# Antibody Fv design against a bacterial Ig-like domain-containing protein

Target sequence, possibly only part of the protein: KVTAKETDPSGNESSSGTGNVIDTTAPDAPKVKDTESGSKKITGEGSEPGNDITVTFPSGKTSQGKVGQDGQWEVDVPAGEELKPGDKVTAKETDPSGNESSSGTGNVIDTTAPDAPKVKDT

Starting Fv: VH: QVQLVESGAEVKKPGSSVKVSCKASGGSLNDGSLSWVRQAPGQGPEWMGGIWPIYGTIKYAPKFQGRVTITADDFAGTVYMELSSLRSEDTAMYYCAKKTRGYGYRALGVWGKGTTVTVSS VL: QSVLTQPPSVSAAPGQKVTISCSGSSSITADDDFSWYQQLPGTAPKLLIYDNNKRPSGIPDRFSGSKSGTSATLGITGLQTGDEADYYCGTKEKGLFLGVVFGGGTKLTVL

In silico complex, binder last:
């Protein structure tokens, strides 16, 4: 959060506020959809078709994708990555000029009913 | 800073069509998407459709699918909206509004002043 | 079928605080972000809040936004007679890439 004062056209301060500073040199952060544990894909929405998407997993491994014409993107979960409920997956969107967004975050969830009896493997 | 100006007010008969333009100045049509939003008297705003000109991506709200056509002329810096088969309930203020970087994916940060389309029976 | 529901009106005296609610239907999820627009009489809507709680430059900090689950709240403190307007919440329209859905609006009267 940045505290800023606005200046009217003559250069005088007009009012005091805590408005957010808008950075228009980079794309807006992509949205990362929540993902089921065990999923082999991460999906989400990008802000600008054609931009690159880099997804970072809890291990630090990354996967690459692109924002489609419909605004959607999809990447594979890397081999050996085990996504557990409560883990977070982040994504950044980069335009063709190399301007990189802030991170969007998605959660790894478990929608399987936990009250179902489970047979313990031996 | 992009400014958006819609074409002038129009009075139309039922069954006809109207074509409204939205000219961008002080910026580019290519730095985001542009939407058409209407507002009937006493009602809230209603998104009609939008276009991402650099990609040619065009989407329409289901309510207007088949009656609305959105086009862009990048050379003229202008987006058009044509609404056909006009009815009295199409009487409204019509706005163009633009999403740009920094305002989140779905926030319309820049609005034109609006133009009235009146459909008289 | 209202995707976003707002009270039709609220009122408060100059200098006081008011909140305006925006309740999402079952189609709204915790991942959806909200915006708020002010429409002064005879003018176009103006963006007040985006991404649930962020203000564009030029919007005073007496305007605030918050989200709880699938609902959003606009807060206005230090009410001024110039705040008398219609206020709309907005969010993405599910399944429609460029789509935006607006609430029905709340008329704020400053008495």
């Amino acid at each position: 959060k940045v505290t800023a004062k606005e200046t009217d056209p003559s250069g005088n301060e007009s009012s005091s506020g805590t408005g957010n500073v808008i950075d228009t040199t980079a794309p807006d952060a992509p949205k990362v959809k929540d993902t089921e544990s065990g999923s082999k894909k991460i999906t989400g929405e990008g802000s600008e078709p054609g931009n690159d998407i880099t997804v970072t997993f809890p291990s630090g491994k990354t996967s690459q994708g692109k924002v489609g014409q419909d605004g959607q993107w999809e990447v594979d979960v890397p081999a050996g990555e085990e996504l557990k409920p409560g883990d977070k997956v982040t994504a950044k969107e980069t335009d063709p000029s190399g301007n990189e967004s802030s991170s969007g975050t998605g959660n790894v969830i478990d929608t399987t009913a936990p009250d179902a009896p489970k047979v313990k493997d031996t | 800073q992009v400014q958006l100006v819609e074409s002038g007010a129009e009075v139309k008969k039922p069954g006809s069509s109207v074509k409204v333009s939205c000219k961008a100045s002080g910026g580019s049509l290519n730095d985001g998407s542009l939407s058409w939003v209407r507002q009937a008297p006493g009602q809230g705003p209603e998104w009609m459709g939008g276009i991402w000109p650099i990609y040619g991506t065009i989407k329409y709200a289901p309510k207007f699918q088949g009656r609305v056509t959105i086009t862009a002329d990048d050379f003229a810096g202008t987006v058009y909206m044509e609404l056909s088969s006009l009815r009295s309930e199409d009487t409204a203020m019509y706005y163009c509004a633009k999403k740009t970087r920094g305002y989140g994916y779905r926030a319309l940060g820049v609005w034109g002043k609006g133009t009235t389309v009146t459909v008289s029976s | 079928q209202s995707v976003l529901t707002q009270p039709p009106s609220v009122s408060a005296a100059p200098g006081q605080k008011v909140t305006i609610s925006c309740s999402g239907s079952s189609s709204i999820t915790a991942d959806d972000d909200f915006s708020w627009y002010q429409q002064l009489p005879g003018t176009a809507p103006k963006l007040l809040i985006y991404d649930n709680n962020k203000r564009p430059s030029g919007i005073p900090d007496r305007f605030s936004g918050s989200k709880s689950g699938t609902s959003a709240t606009l807060g206005i403190t230090g009410l001024q007679t110039g705040d008398e307007a219609d206020y709309y919440c907005g969010t993405k329209e599910k399944g429609l890439f460029l789509g935006v859905v607006f609430g029905g609006g709340t008329k704020l009267t400053v008495l």

The site consists mostly of target loops, where acidic Asp28, Glu48 and Asp95 mix with nonpolar Ile22, Pro27 and Pro49 and basic Lys31. A strand contributes Glu45.

All structures are models, and calculation rather than experiment decides whether a change strengthens, weakens or maintains binding. Each round starts from the working design, the best so far, and is compared with it. Binder residues are marked heavy or light, and numbering is sequential along each chain.

## Round 1: heavy p.Gly102Arg / light p.Asp33Glu

The backbone of heavy Gly102, in CDR-H3, hydrogen-bonds to target Asp28, while light Asp33, in CDR-L1, pairs with target Lys31. Predicted affinity falls sharply, and both changes are dropped. No reliable complex emerges. Arginine may crowd the loop, though the longer light-chain acid could also contribute.

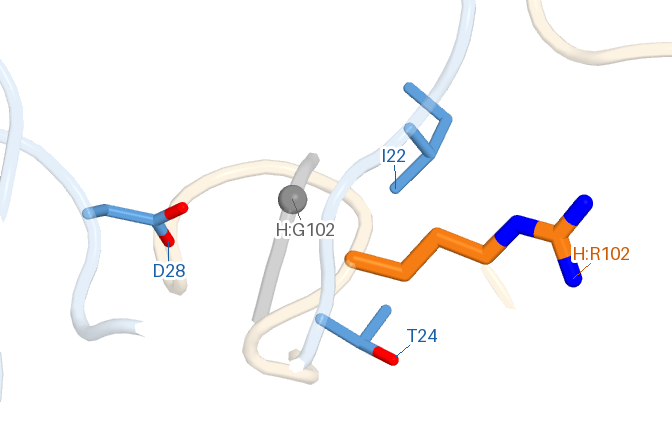
Heavy p.Gly102Arg overlaid on the earlier pose, with the old residue gray, the new orange, and target Ile22, Thr24 and Asp28 blue. The close-ups each come from a single predicted structure, whose polar contacts are dashed; the discussion ignores those that don't recur across predictions.

## Round 2: heavy p.Tyr105Phe

Heavy Tyr105, in CDR-H3, rests against target Ser47. Removing its hydroxyl is predicted to boost binding, and the change is kept. In a shifted pose, phenylalanine contacts target Asp28 as well, suggesting that a less polar ring settles more easily here.

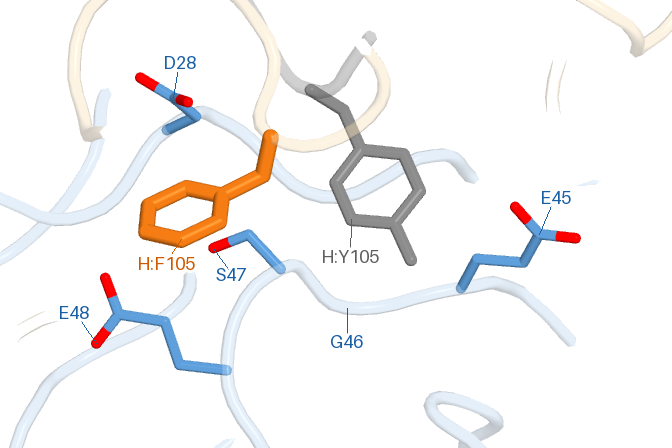
Heavy p.Tyr105Phe beside target Asp28 and Ser47.

## Round 3: heavy p.Thr57Val / heavy p.Arg106Tyr

Heavy Thr57, in CDR-H2, hydrogen-bonds to target Gln69, and heavy Arg106, in CDR-H3, forms a salt bridge with target Glu45. The pair is favored by the calculation and carried forward. The pose moves, with valine against target Pro49 and tyrosine hydrogen-bonded to Glu45. Added nonpolar packing may help, but neither change is tested alone.

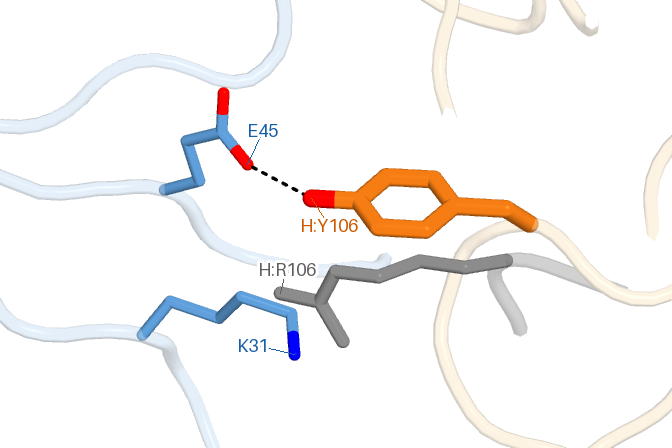
Heavy p.Arg106Tyr near target Lys31 and Glu45, with the old binder overlaid on the new pose.

## Round 4: heavy p.Asp31Thr

Heavy Asp31, in CDR-H1, has no consistent target contact. Predicted affinity is essentially unchanged, so the working design stands. Although the pose shifts, threonine also finds no partner, which probably explains the indifference.

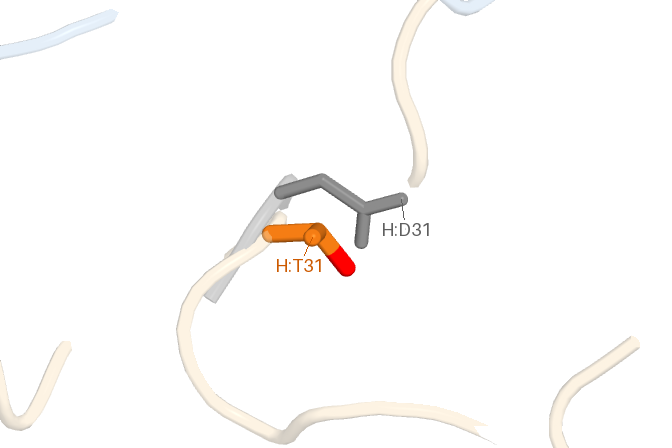
Heavy p.Asp31Thr, with no target residue close enough to draw.

## Round 5: heavy p.Trp52Asp / heavy p.Tyr103Gly

Heavy Trp52, in CDR-H2, covers target Ser47, Glu48 and Pro49, while heavy Tyr103, in CDR-H3, leans on target Ile22. The pair is predicted to diminish binding greatly and is discarded. The model cannot place the Fv with confidence. Losing both aromatic rings may remove too much packing.

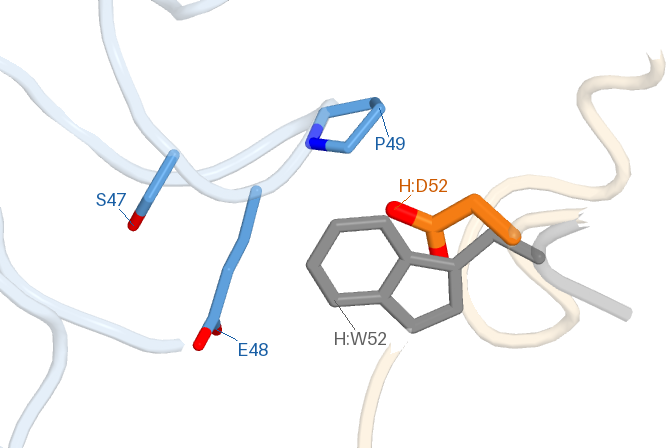
Heavy p.Trp52Asp overlaid on the earlier pose, near target Ser47, Glu48 and Pro49.

## Round 6: heavy p.Arg101Leu / light p.Ser57Asn

Heavy Arg101, in CDR-H3, forms salt bridges with target Glu48 and Asp95, hydrogen-bonds to the Thr25 backbone, and lies along Thr24, Ala26 and Pro27. Light Ser57, in CDR-L2, has no regular partner. The variant comes out far behind in the prediction and is dropped. Its placement is uncertain, probably because leucine cannot replace arginine's charge or hydrogen bonding.

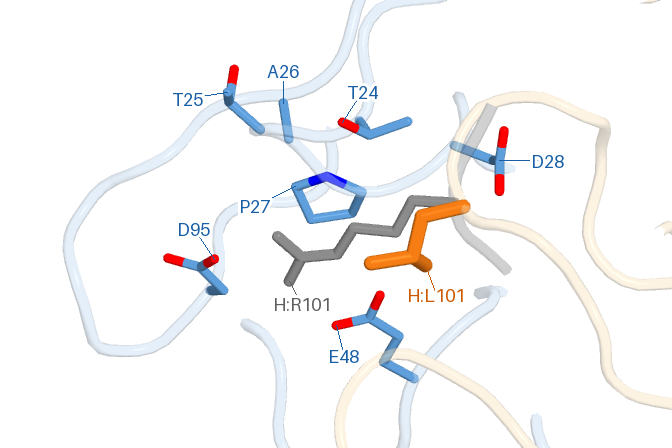
Heavy p.Arg101Leu overlaid on the earlier pose, near target Glu48 and Asp95.

## Round 7: heavy p.Trp52Phe

Heavy Trp52 still spans target Ser47, Glu48 and Pro49. Predicted binding holds about level, and tryptophan stays. In an adjusted pose, phenylalanine retains the Glu48 and Pro49 contacts, so a smaller ring appears sufficient.

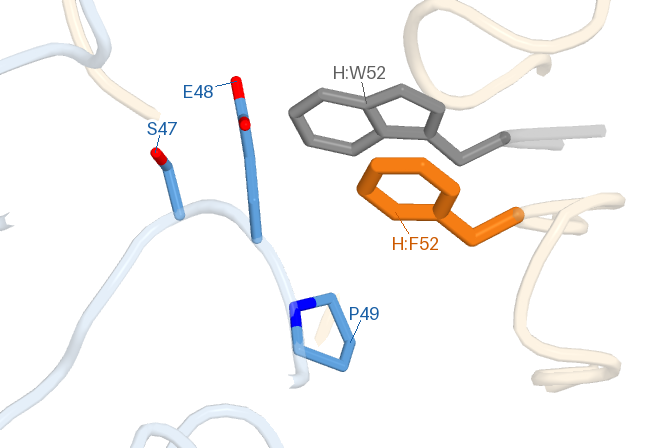
Heavy p.Trp52Phe beside target Ser47, Glu48 and Pro49.

## Round 8: heavy p.Trp52Asp / heavy p.Tyr55Arg

Both CDR-H2 rings contact target Glu48 and Pro49, and the heavy Tyr55 backbone hydrogen-bonds to target Gln69. Predicted affinity rises, and both changes enter the working design.

The pose shifts, aspartate only grazes target Pro49, and light Lys92 loses its packing against target Glu45. Arginine preserves tyrosine's contacts and adds a salt bridge to target Glu48, which plausibly outweighs those losses.

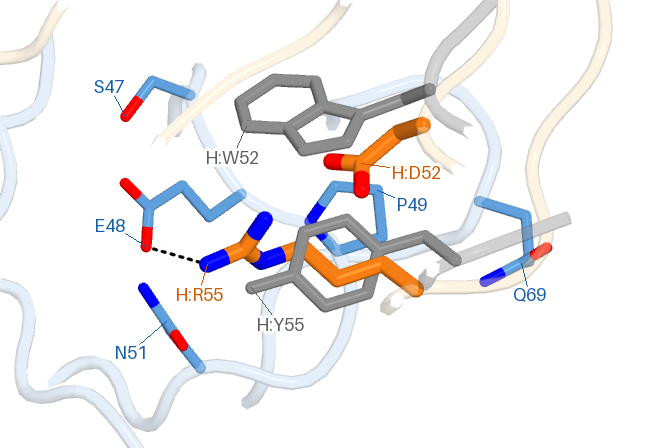
Heavy p.Trp52Asp / heavy p.Tyr55Arg near target Glu48, Pro49 and Gln69.

## Round 9: heavy p.Arg55Met / heavy p.Gly102Ser

Heavy Arg55 pairs with target Glu48, and the heavy Gly102 backbone bonds to target Asp28. The calculation strongly disfavors the changes, and neither is kept. No dependable pose results. Methionine cannot form the salt bridge, and even serine may strain the loop; either could be responsible.

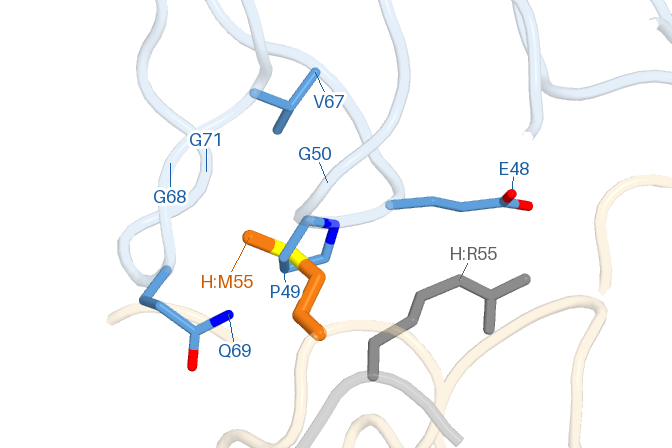
Heavy p.Arg55Met overlaid on the earlier pose, near target Glu48, Pro49 and Gln69.

## Round 10: heavy p.Tyr103His / light p.Phe97Trp

Heavy Tyr103 meets target Ile22, while light Phe97, in CDR-L3, sits against target Pro49, Asp70 and Gly71. Predicted affinity falls steeply, so the pair is set aside.

Histidine leaves target Ile22 and just brushes Asp28, while tryptophan extends to target Ser47 and Glu48. As the pose shifts, light Arg55 loses a backbone hydrogen bond with target Asn20. The larger ring may displace the Fv despite its extra contacts, but its effect is not isolated.

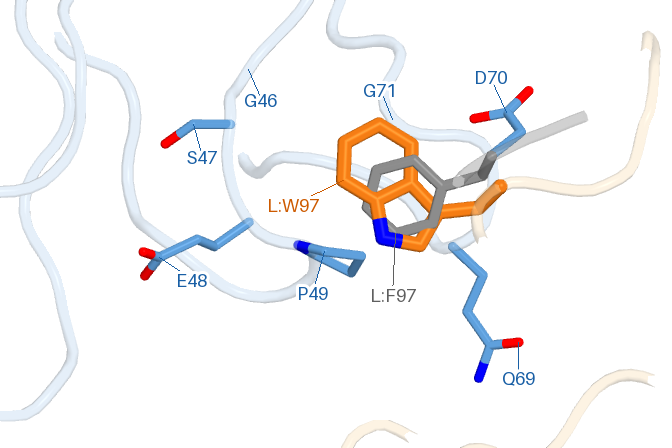
Light p.Phe97Trp near target Ser47, Glu48, Pro49 and Asp70.

## Round 11: heavy p.Ser33Glu / heavy p.Gly102Pro

Heavy Ser33, in CDR-H1, makes no lasting contact, whereas heavy Gly102 bonds to target Asp28. The pair is predicted to diminish binding severely and is dropped. The complex is poorly defined. Proline restricts the backbone and lacks an amide hydrogen, making it the likelier cause, though the acidic site might also repel glutamate.

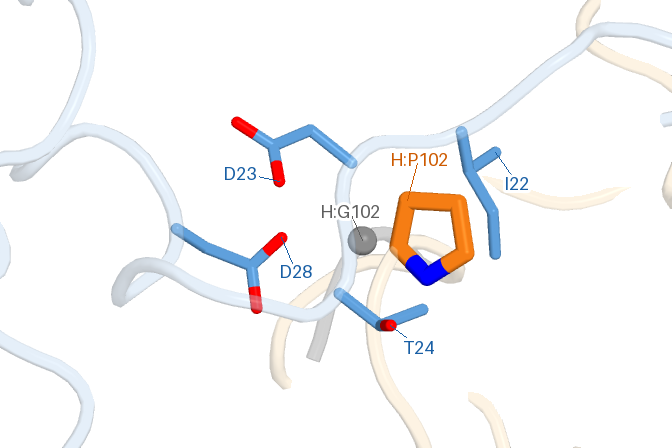
Heavy p.Gly102Pro overlaid on the earlier pose, near target Ile22 and Asp28.

## Round 12: heavy p.Arg101Gln / light p.Pro56His

Heavy Arg101 bridges target Glu48 and Asp95, while light Pro56, in CDR-L2, skims target Gly19 and Asn20. The variant is heavily disfavored by the calculation and discarded. No convincing pose is found. Polar glutamine, like leucine earlier, is uncharged, suggesting that arginine's charge and reach matter, although both rounds include a second change.

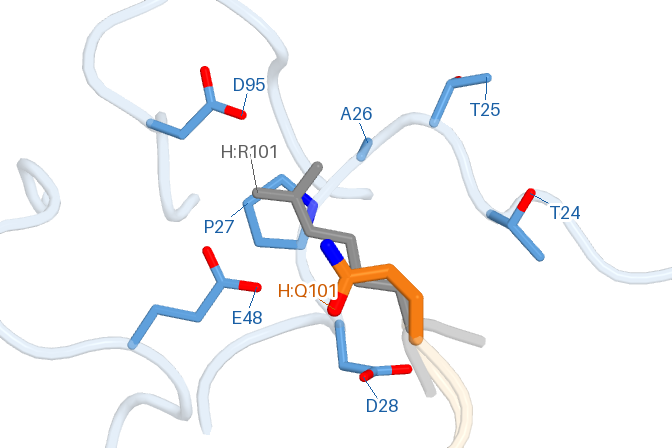
Heavy p.Arg101Gln overlaid on the earlier pose, near target Glu48 and Asp95.

## Round 13: heavy p.Asp52Phe / light p.Lys94Glu

Heavy Asp52 hardly reaches target Pro49, and light Lys94, in CDR-L3, has no stable contact. The pair comes out ahead in the prediction and is adopted.

Phenylalanine lies against target Glu48 and Pro49, while the glutamate remains unengaged. Heavy Arg55 trades some contacts for hydrogen bonds to target Asn51 and the Pro49 backbone, and heavy Gly56 takes over the bond to target Gln69. Replacing an acid with a ring near target Glu48 probably explains the gain.

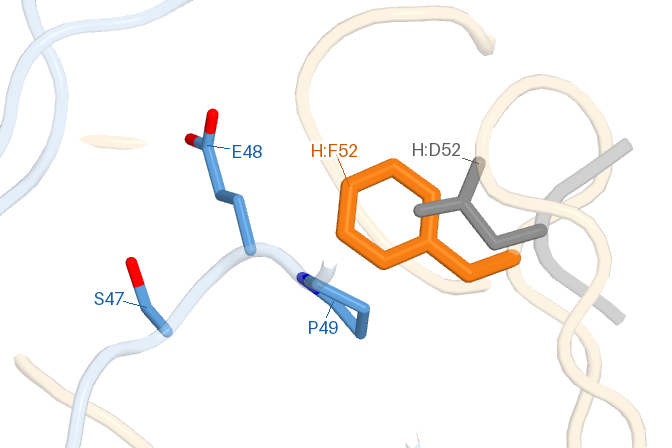
Heavy p.Asp52Phe beside target Glu48 and Pro49.

## Round 14: heavy p.Phe52Ala / light p.Asp33Gly

Heavy Phe52 covers target Glu48 and Pro49, and light Asp33 pairs with target Lys31. Predicted affinity falls a long way, and the working design stands. Alanine loses the packing and glycine the salt bridge. Since round 8 tolerates losing the ring, the missing bridge may account for much of the drop.

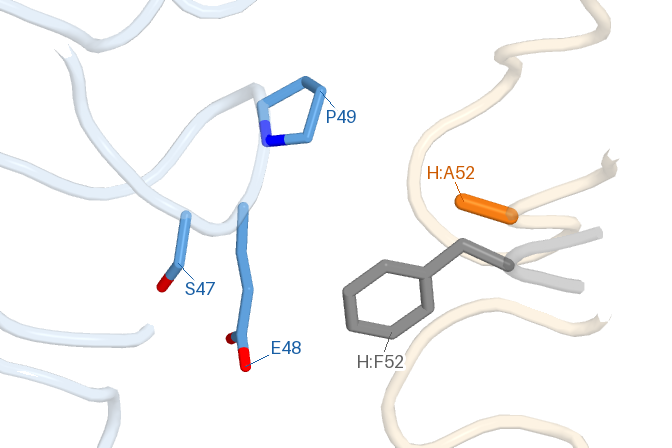
Heavy p.Phe52Ala near target Glu48 and Pro49.

## Round 15: heavy p.Gly56Ser / heavy p.Tyr103Arg

The backbone of heavy Gly56, in CDR-H2, bonds to target Gln69, and heavy Tyr103 contacts target Ile22. The calculation shows no clear preference, and neither change is retained. Both new residues make only glancing contact, and the shifted pose loses hydrogen bonds to target Asp28 and Asn20. The contacts do not explain the even result.

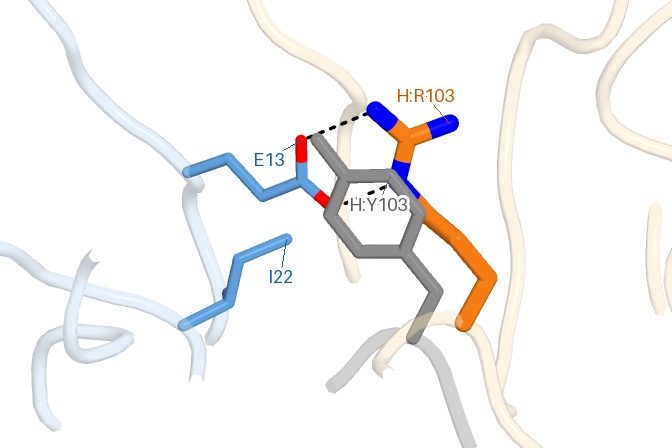
Heavy p.Tyr103Arg near target Glu13 and Ile22.

## Round 16: heavy p.Gly102Pro / light p.Asn52Asp

Heavy Gly102 bonds to target Asp28, while light Asn52, in CDR-L2, has no persistent partner. The pair comes out far behind in the prediction and is dropped. The aspartate stays unengaged. In a shifted pose, proline loses the Asp28 bond and meets target Ile22 in place of heavy Tyr103, and light Arg55 loses its bonds to target Asn20. A distorted CDR-H3 is the likely cause.

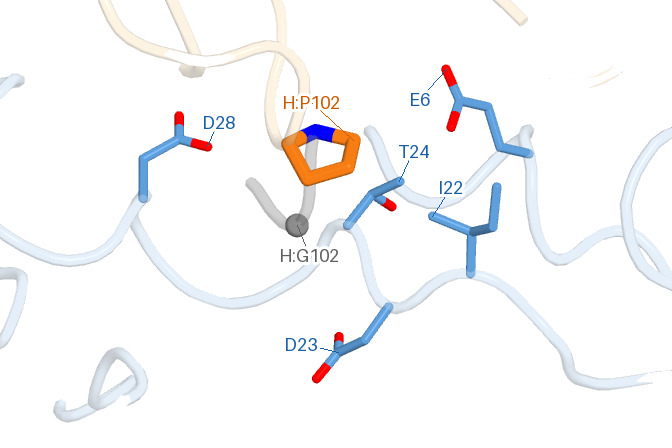
Heavy p.Gly102Pro near target Ile22 and Asp28.

## The resulting design

The best design overall comes from round 13: VH: QVQLVESGAEVKKPGSSVKVSCKASGGSLNDGSLSWVRQAPGQGPEWMGGIFPIRGVIKYAPKFQGRVTITADDFAGTVYMELSSLRSEDTAMYYCAKKTRGYGFYALGVWGKGTTVTVSS VL: QSVLTQPPSVSAAPGQKVTISCSGSSSITADDDFSWYQQLPGTAPKLLIYDNNKRPSGIPDRFSGSKSGTSATLGITGLQTGDEADYYCGTKEEGLFLGVVFGGGTKLTVL

It carries heavy p.Trp52Phe / p.Tyr55Arg / p.Thr57Val / p.Tyr105Phe / p.Arg106Tyr and light p.Lys94Glu. Its predicted affinity is far above that of the starting Fv, and its interface is modelled with confidence.

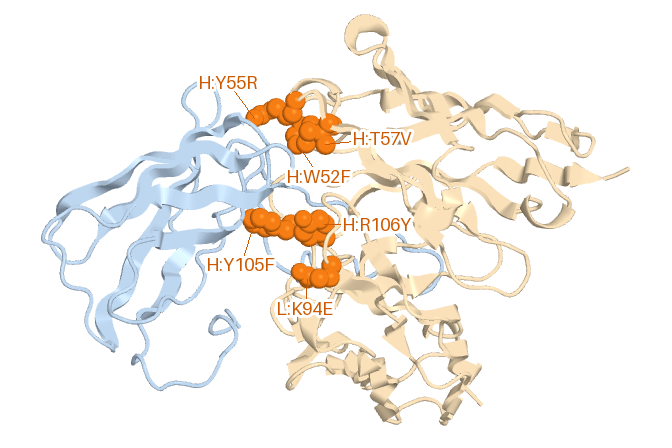
The final complex, with the target pale blue, the binder pale orange and side chains that differ from the start as orange spheres.

## What this target wants

The predictions favor arginines facing the target's acids: heavy Arg101 for Glu48 and Asp95, and heavy Arg55 for Glu48. Further modelled salt bridges join heavy Lys99 to target Asp28, light Lys92 to target Glu45, and light Asp33 to target Lys31.

They also favor nonpolar packing around target Pro49, supplied by an aromatic ring at heavy 52, heavy Val57 and light Phe97. Heavy Phe105, the only gain traced to a single change, ends up along target Asp28 to Lys31 and Glu45 to Ser47.

Glycine is preferred at heavy 102, where the backbone meets target Asp28. Every variant replacing it or heavy Arg101 is strongly disfavored, though always alongside another change, so both are best left alone. The predictions likewise discourage removing the rings at heavy 52 and 103 together, or trimming heavy 52 together with light Asp33.